# Edits to a minibinder against a STAS domain-containing protein

The target was a STAS domain-containing protein from Sphingomonadales.

Target sequence: MTPGRPPEKPQNEAKMIALPPICDRSAASALYPEIAEALGPAPLVLDASKVERIGQAVLQLLVSAARTEGGIAIHQPSPPVTAALQLTRLDHVVLEGGEA

Starting binder sequence: QNLDTIFEVEEYIKQNGGKVSVEELEEYAYKFIGKNPKLPSLKISKKEAREITRAFVEGVIAKVLAQ

Structure prediction before any mutation:
Amino acid sequence: MTPGRPPEKPQNEAKMIALPPICDRSAASALYPEIAEALGPAPLVLDASKVERIGQAVLQLLVSAARTEGGIAIHQPSPPVTAALQLTRLDHVVLEGGEA
Amino acid sequence: QNLDTIFEVEEYIKQNGGKVSVEELEEYAYKFIGKNPKLPSLKISKKEAREITRAFVEGVIAKVLAQ
Repeated sequence: MTPGRPPEKPQNEAKMIALPPICDRSAASALYPEIAEALGPAPLVLDASKVERIGQAVLQLLVSAARTEGGIAIHQPSPPVTAALQLTRLDHVVLEGGEA
Repeated sequence: QNLDTIFEVEEYIKQNGGKVSVEELEEYAYKFIGKNPKLPSLKISKKEAREITRAFVEGVIAKVLAQ
């Protein structure tokens, strides 16, 4: 008699971090430790659906996270996020996973 | 005043009659990655952080001047 564990679909930890509506310097400081701990071999999902304003500090944080082993995946980027990434030419690095 | 978001930088440029330089705004821009020792776990060089800040400032200036 072999003790069996029923097979289960791993539902593990789709880590998703929600970006706040105002992604300014204070938000970047608050997000940094949370993102740093959540990054791993699989892409970290960041929910950008509620972002109303975004600045360079959060943009730098996103690029930094995108360049880690697993990188990031931006879920539902709001129009302000998309516009900021296009304006700064960071959309390839952040949204598309980069061409490199 | 904080020059953190695109909105704030746009307002600063408008208040200065559109007569600001990339170098001037880069000095006001928050250099979060380049000056924060708590970021060594996120792989971005000081050079890359400055490039992102410069691209941000250049993009906002161009946006305001195109209006």

All structures and binding effects described here were computed, and none was measured.

## D4L+A55N

D4L+A55N gave a large predicted loss in affinity against the starting design, which remained the reference. Binder Asp4, in the N-terminal loop, had rested against target Asp24 and Arg25 and shared a backbone hydrogen bond with target Gln56. Binder Ala55, in helix 3, had grazed target Thr88. Although leucine removed a negative charge beside Asp24, the variant could not be placed reliably on the target, and neither edit could be blamed alone.

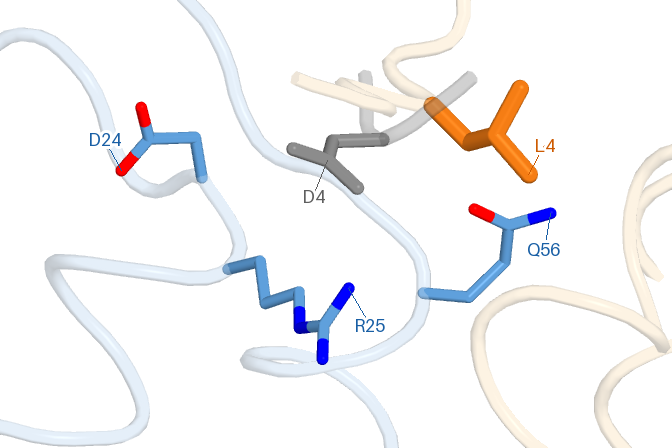
D4L beside target Asp24, Arg25 and Gln56, with the old side chain in gray, the new one in orange and target residues in blue. These views use one predicted model apiece and draw its polar contacts as dashes; only those that persist from model to model count as bonds in the text.

## A29Q

Versus the reference, the A29Q variant was predicted to be the stronger binder. Binder position 29, in helix 2, made only marginal contact with target Gln56 as either alanine or glutamine, while binder Val60 gained packing against target Leu87. Glutamine offers a longer, neutral side chain that can pair with another amide, which may have suited Gln56, although this model showed no such bond. A29Q was carried forward.

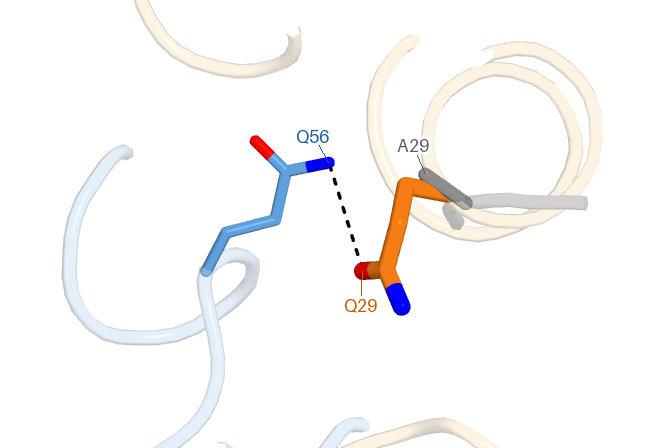
A29Q beside target Gln56.

## I33H+V60W

With I33H+V60W, the modelled complex seemed much more loosely bound, and both edits were dropped. Binder Ile33, in helix 2, had packed against target Gln56, and binder Val60, in helix 3, against target Leu87. No dependable binding arrangement emerged for the variant. Either a polar ring at position 33 or a much bulkier one at position 60 could have disturbed this packing.

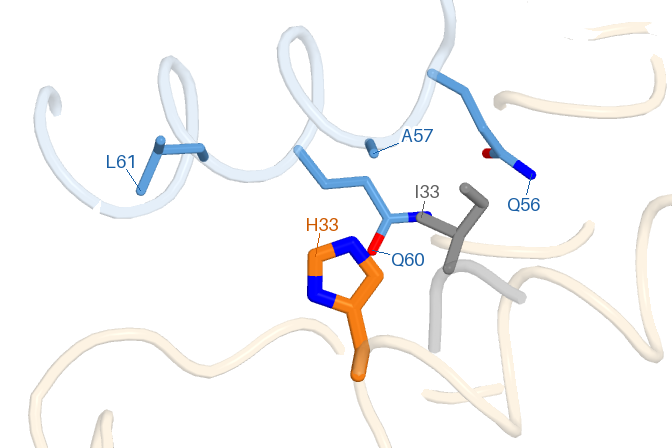
I33H laid onto the reference pose, with target Gln56, Ala57, Gln60 and Leu61.

## I6W

Computationally, the binder carrying I6W bound very unfavorably compared with the reference, which was retained. Binder residue 6, in helix 1, kept its backbone hydrogen bond with target Ile54, but its packing moved from target Ala84 to Ile54. Binder Asp4 also lost a hydrogen bond to the backbone of target Arg25, and binder Val60 left target Leu87. Tryptophan was probably too large to occupy the site without shifting its neighbors.

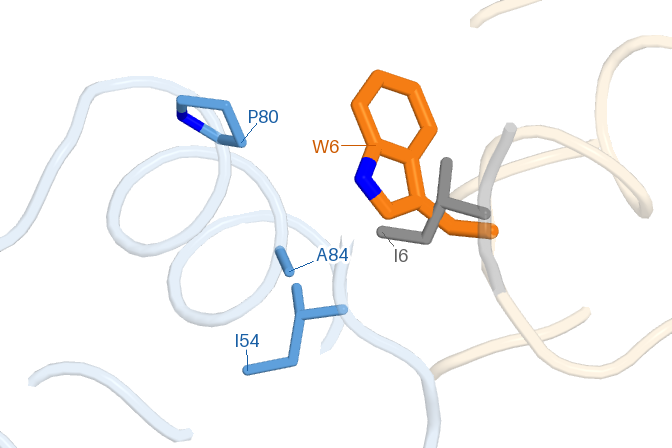
I6W with target Ile54, Pro80 and Ala84.

## D4S+I52S

The next variant, D4S+I52S, was predicted to be a far looser binder than the reference and was set aside. Binder Ile52, in helix 3, had lain against target Gln60, Val63 and Leu90, while binder Asp4 had engaged target Asp24 and Arg25. A small, polar serine would be expected to cover the largely nonpolar patch at position 52 poorly. However, the variant had no trustworthy pose, and the two effects could not be separated.

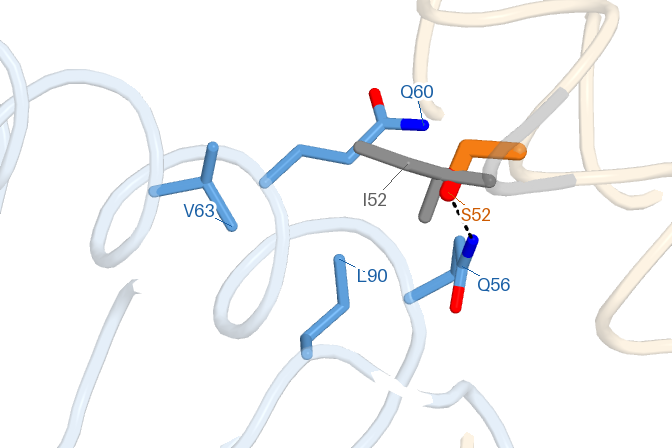
I52S with target Gln56, Gln60, Val63 and Leu90.

## I44H

Next to the reference, the I44H variant was predicted to bind about equally well. Binder Ile44, in the loop before helix 3, had only brushed target Gln60, Val63 and Ser64. Histidine packed against these residues and hydrogen-bonded to Gln60 and Ser64. The added contacts brought no clear benefit, perhaps because stripping water from the polar groups offset the new bonds. The edit was not kept.

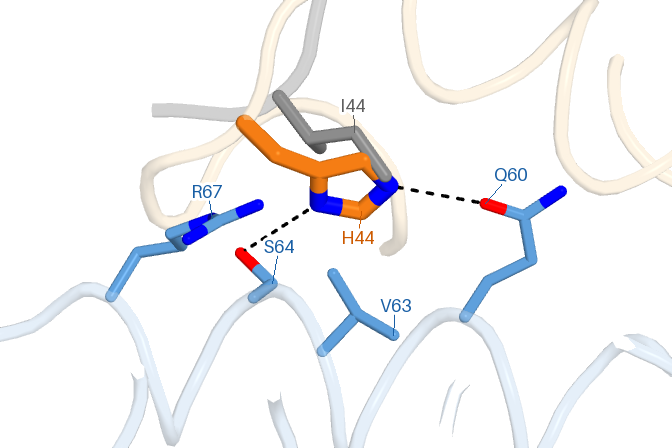
I44H with target Gln60, Val63, Ser64 and Arg67.

## L39E+T53F

The prediction for L39E+T53F was a loss in affinity, so the reference stood. Binder loop residue 39 had touched target Tyr32 and Ala36; as glutamate it kept only Tyr32, adding a backbone hydrogen bond there. In helix 3, binder Phe53 still lay against target Gln56 but could not make the hydrogen bond of threonine. Binder Phe32 also lost contact with target Arg25. The missing bond to Gln56 was a plausible cause, though the pairing left this open.

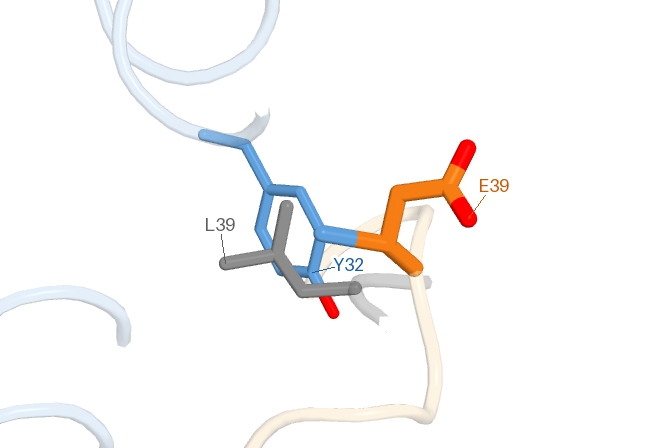
L39E beside target Tyr32, with the old binder laid onto the new pose.

## K38P

Against the reference, the K38P variant was modelled as the stronger binder. Neither lysine nor proline at this binder loop position held a persistent contact with the target, so contacts did not explain the gain. Proline restricts backbone motion and may have steadied the loop in a shape suited to binding. K38P joined A29Q in the reference.

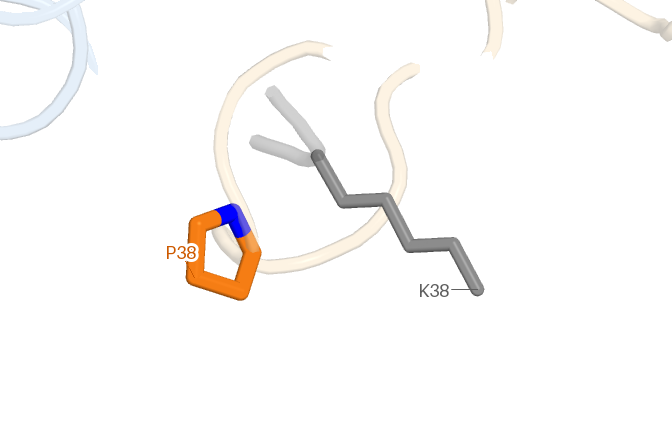
K38P with the old binder laid onto the new pose and no target residue near enough to draw.

## L39D+L42P

With L39D+L42P, the computed complex seemed about as tightly bound as the reference. In the binder loop, Leu39 had rested on target Tyr32, and Leu42 on target Tyr32 and Ser64. Asp39 found no lasting partner, whereas Pro42 met target Thr68. The loop appeared to tolerate a different set of contacts, although opposing effects could have cancelled. Neither edit was adopted.

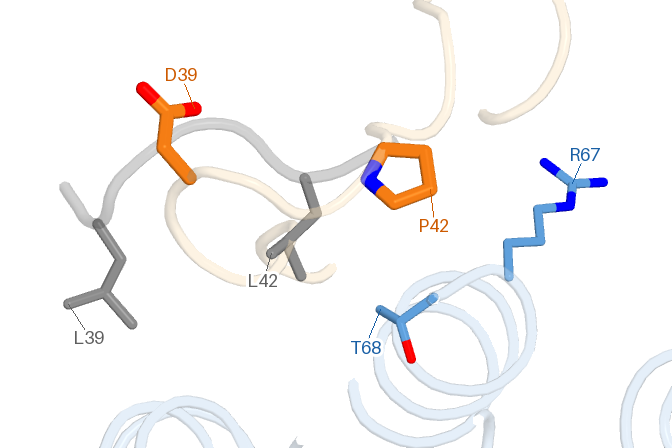
L42P and L39D with target Arg67 and Thr68, the old binder laid onto the new pose.

## T53K

In the calculations, the binder carrying T53K bound much less favorably than the reference, and the edit was discarded. Lysine preserved the packing of binder residue 53 against target Gln56 but lost its hydrogen bond. Binder Gln29, which hydrogen-bonded to Gln56 in this reference, lost that bond too. The short threonine and its hydroxyl thus seemed to support a polar network that a long, charged side chain disrupted.

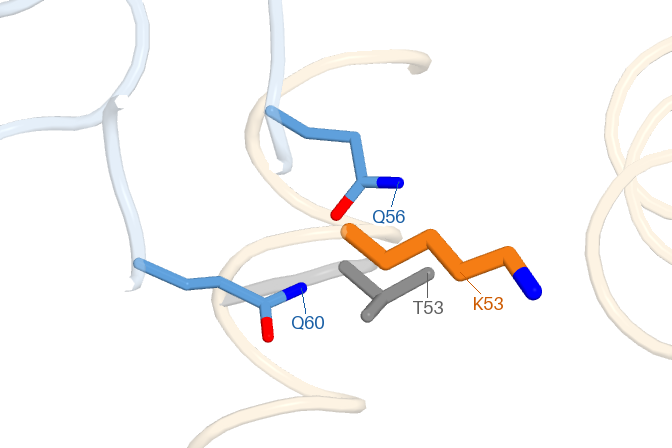
T53K with target Gln56 and Gln60.

## Q29R

When Q29R was evaluated, the result was a far looser predicted binder, and the reference kept Gln29. Arginine gave up the hydrogen bond to target Gln56 and made no stable contact in its place. Elsewhere, binder Ile6 and Phe32 gained packing on target Leu87 and Gln56, respectively, while binder Ile44 and Val60 lost theirs on target Gln60 and Leu87. A neutral amide apparently fitted this site better than a longer, positive side chain.

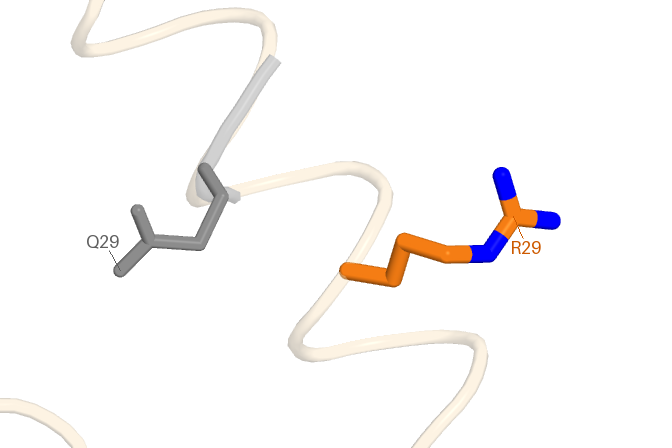
Q29R with the old binder laid onto the new pose and no target residue within drawing range.

## D4Y+S41L

Beside the reference, the D4Y+S41L variant was predicted to bind far worse and was not retained. Binder Tyr4 still packed against target Asp24 and Arg25 but lacked the aspartate's hydrogen bond to the Arg25 backbone. Binder loop residue 41 exchanged a glancing contact with target Tyr32 for packing on target Gln60 and Ser64, and binder Leu42 reached target Thr68. The lost bond may have outweighed the new packing, or the loop rearrangement may itself have been costly.

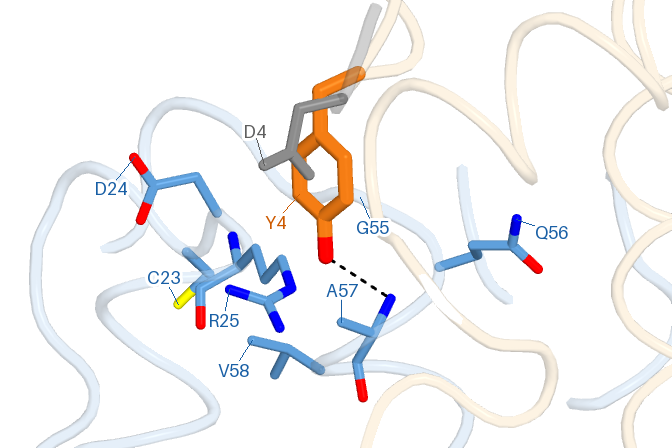
D4Y with nearby target residues, including Asp24, Arg25 and Gln56.

## F7E

F7E came out as a predicted loss in affinity, leaving the reference unchanged. Binder residue 7, in helix 1, lay against target Arg53 before and after, but glutamate formed no salt bridge despite its opposite charge. Binder Thr5, Ile44 and Val60 lost packing on target Gly55, Gln60 and Leu87, respectively, while binder Ile6 gained Leu87. The flat aromatic ring may have offered the arginine a better surface.

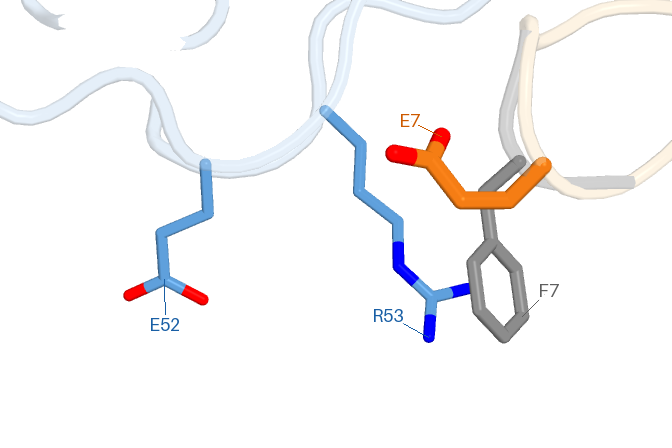
F7E with target Glu52 and Arg53.

## T5F+S41R

Versus the reference, the T5F+S41R variant was computed to be much the weaker binder, and both edits were dropped. Binder Thr5, in the N-terminal loop, had nestled among target Asp24, Arg53, Ile54 and Gly55, whereas binder Ser41 had scarcely reached target Tyr32. The variant's position on the target was uncertain. Crowding by phenylalanine in the snug threonine site was plausible, but a contribution from binder Arg41 could not be excluded.

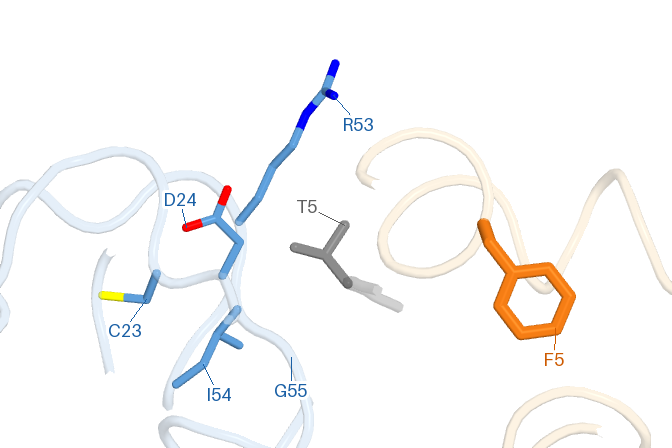
T5F laid onto the reference pose, with target Cys23, Asp24, Arg53, Ile54 and Gly55.

## T53Y

With T53Y, the predicted complex seemed far more loosely bound, so binder Thr53 stayed. Tyrosine packed against target Gln56 without hydrogen-bonding to it. Binder Asp4 gained a backbone hydrogen bond with Gln56, and binder Val60 lost contact with target Leu87. Tyrosine probably held its hydroxyl too far out to replace that of threonine, consistent with the loss of the same bond with phenylalanine and lysine.

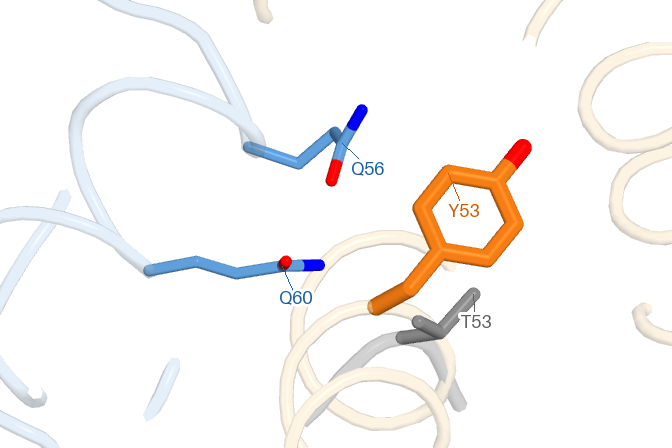
T53Y with target Gln56 and Gln60.

## N36H+V60I

Computationally, the binder carrying N36H+V60I bound favorably compared with the reference, and both edits were carried forward. Binder loop residue 36 traded packing on target Arg25 for a faint contact with target Gln60. In helix 3, binder Ile60 met target Leu87 as valine had. Its extra carbon may have improved that nonpolar fit without the bulk of tryptophan, but the contacts showed no clear cause and neither edit was tested alone.

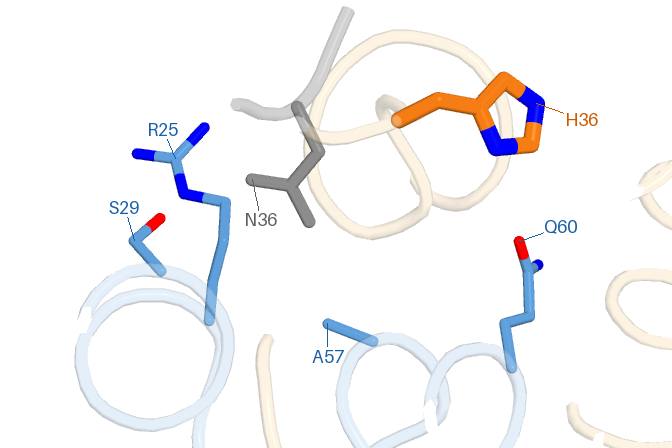
N36H with target Arg25, Ser29, Ala57 and Gln60.

## I52H

The I52H variant was evaluated as a far looser predicted binder than the reference and was rejected. Binder Ile52 had packed against target Gln60, Val63 and Leu90, whereas histidine only skimmed these and neighboring residues. Binder Gln29 lost a backbone hydrogen bond to target Gln56, and binder Leu42 left target Tyr32 and Ala36. New packing by binder Ile6 and Leu39 did not compensate. Together with the serine-containing variant, this suggested that position 52 needed a nonpolar side chain.

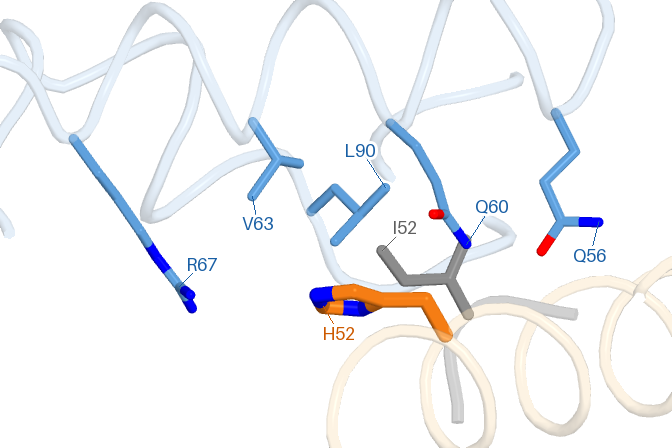
I52H with target Gln56, Gln60, Val63, Arg67 and Leu90.

## A29Q+N36H+K38P+V60I

The best design overall carried A29Q+N36H+K38P+V60I. It was predicted to bind far better than the starting design, and its interface was modelled with confidence.

Final binder sequence: QNLDTIFEVEEYIKQNGGKVSVEELEEYQYKFIGKHPPLPSLKISKKEAREITRAFVEGIIAKVLAQ

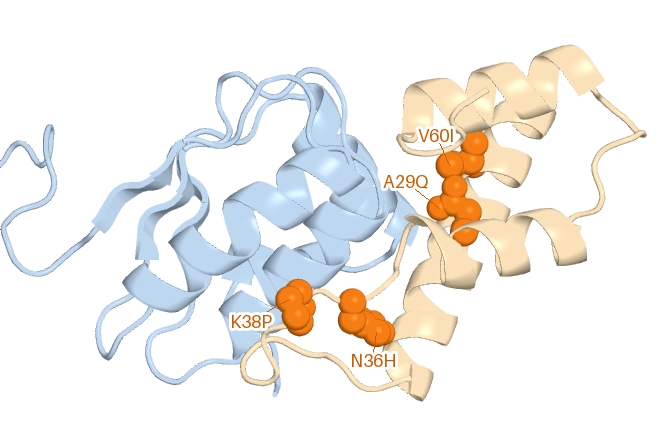
The whole final complex, with the target in pale blue, the binder in pale orange and side chains that differ from the start as orange spheres.

The predictions favored neutral hydrogen-bonding partners for target Gln56, supplied by binder Gln29 and Thr53, and an aliphatic Ile52 against target Gln60, Val63 and Leu90. Near the binder's N-terminus, they favored Ile6, backbone-paired with target Ile54, and an aromatic Phe7 against target Arg53. Support for binder Asp4 at the target Arg25 backbone, a small Thr5 beside it and Ile60 on target Leu87 came only from paired edits. Binder Glu48 formed a salt bridge with target Arg67, and binder Phe56 covered target Gly55, Gln56, Leu59 and Thr88, but neither was varied.

The binder loop between helices 2 and 3 was more tolerant, and proline was favored at position 38. The predictions argued against long or bulky replacements at binder positions 6 and 53, arginine at 29, glutamate at 7 and polar residues at 52. Additional contacts alone did not ensure tighter predicted binding.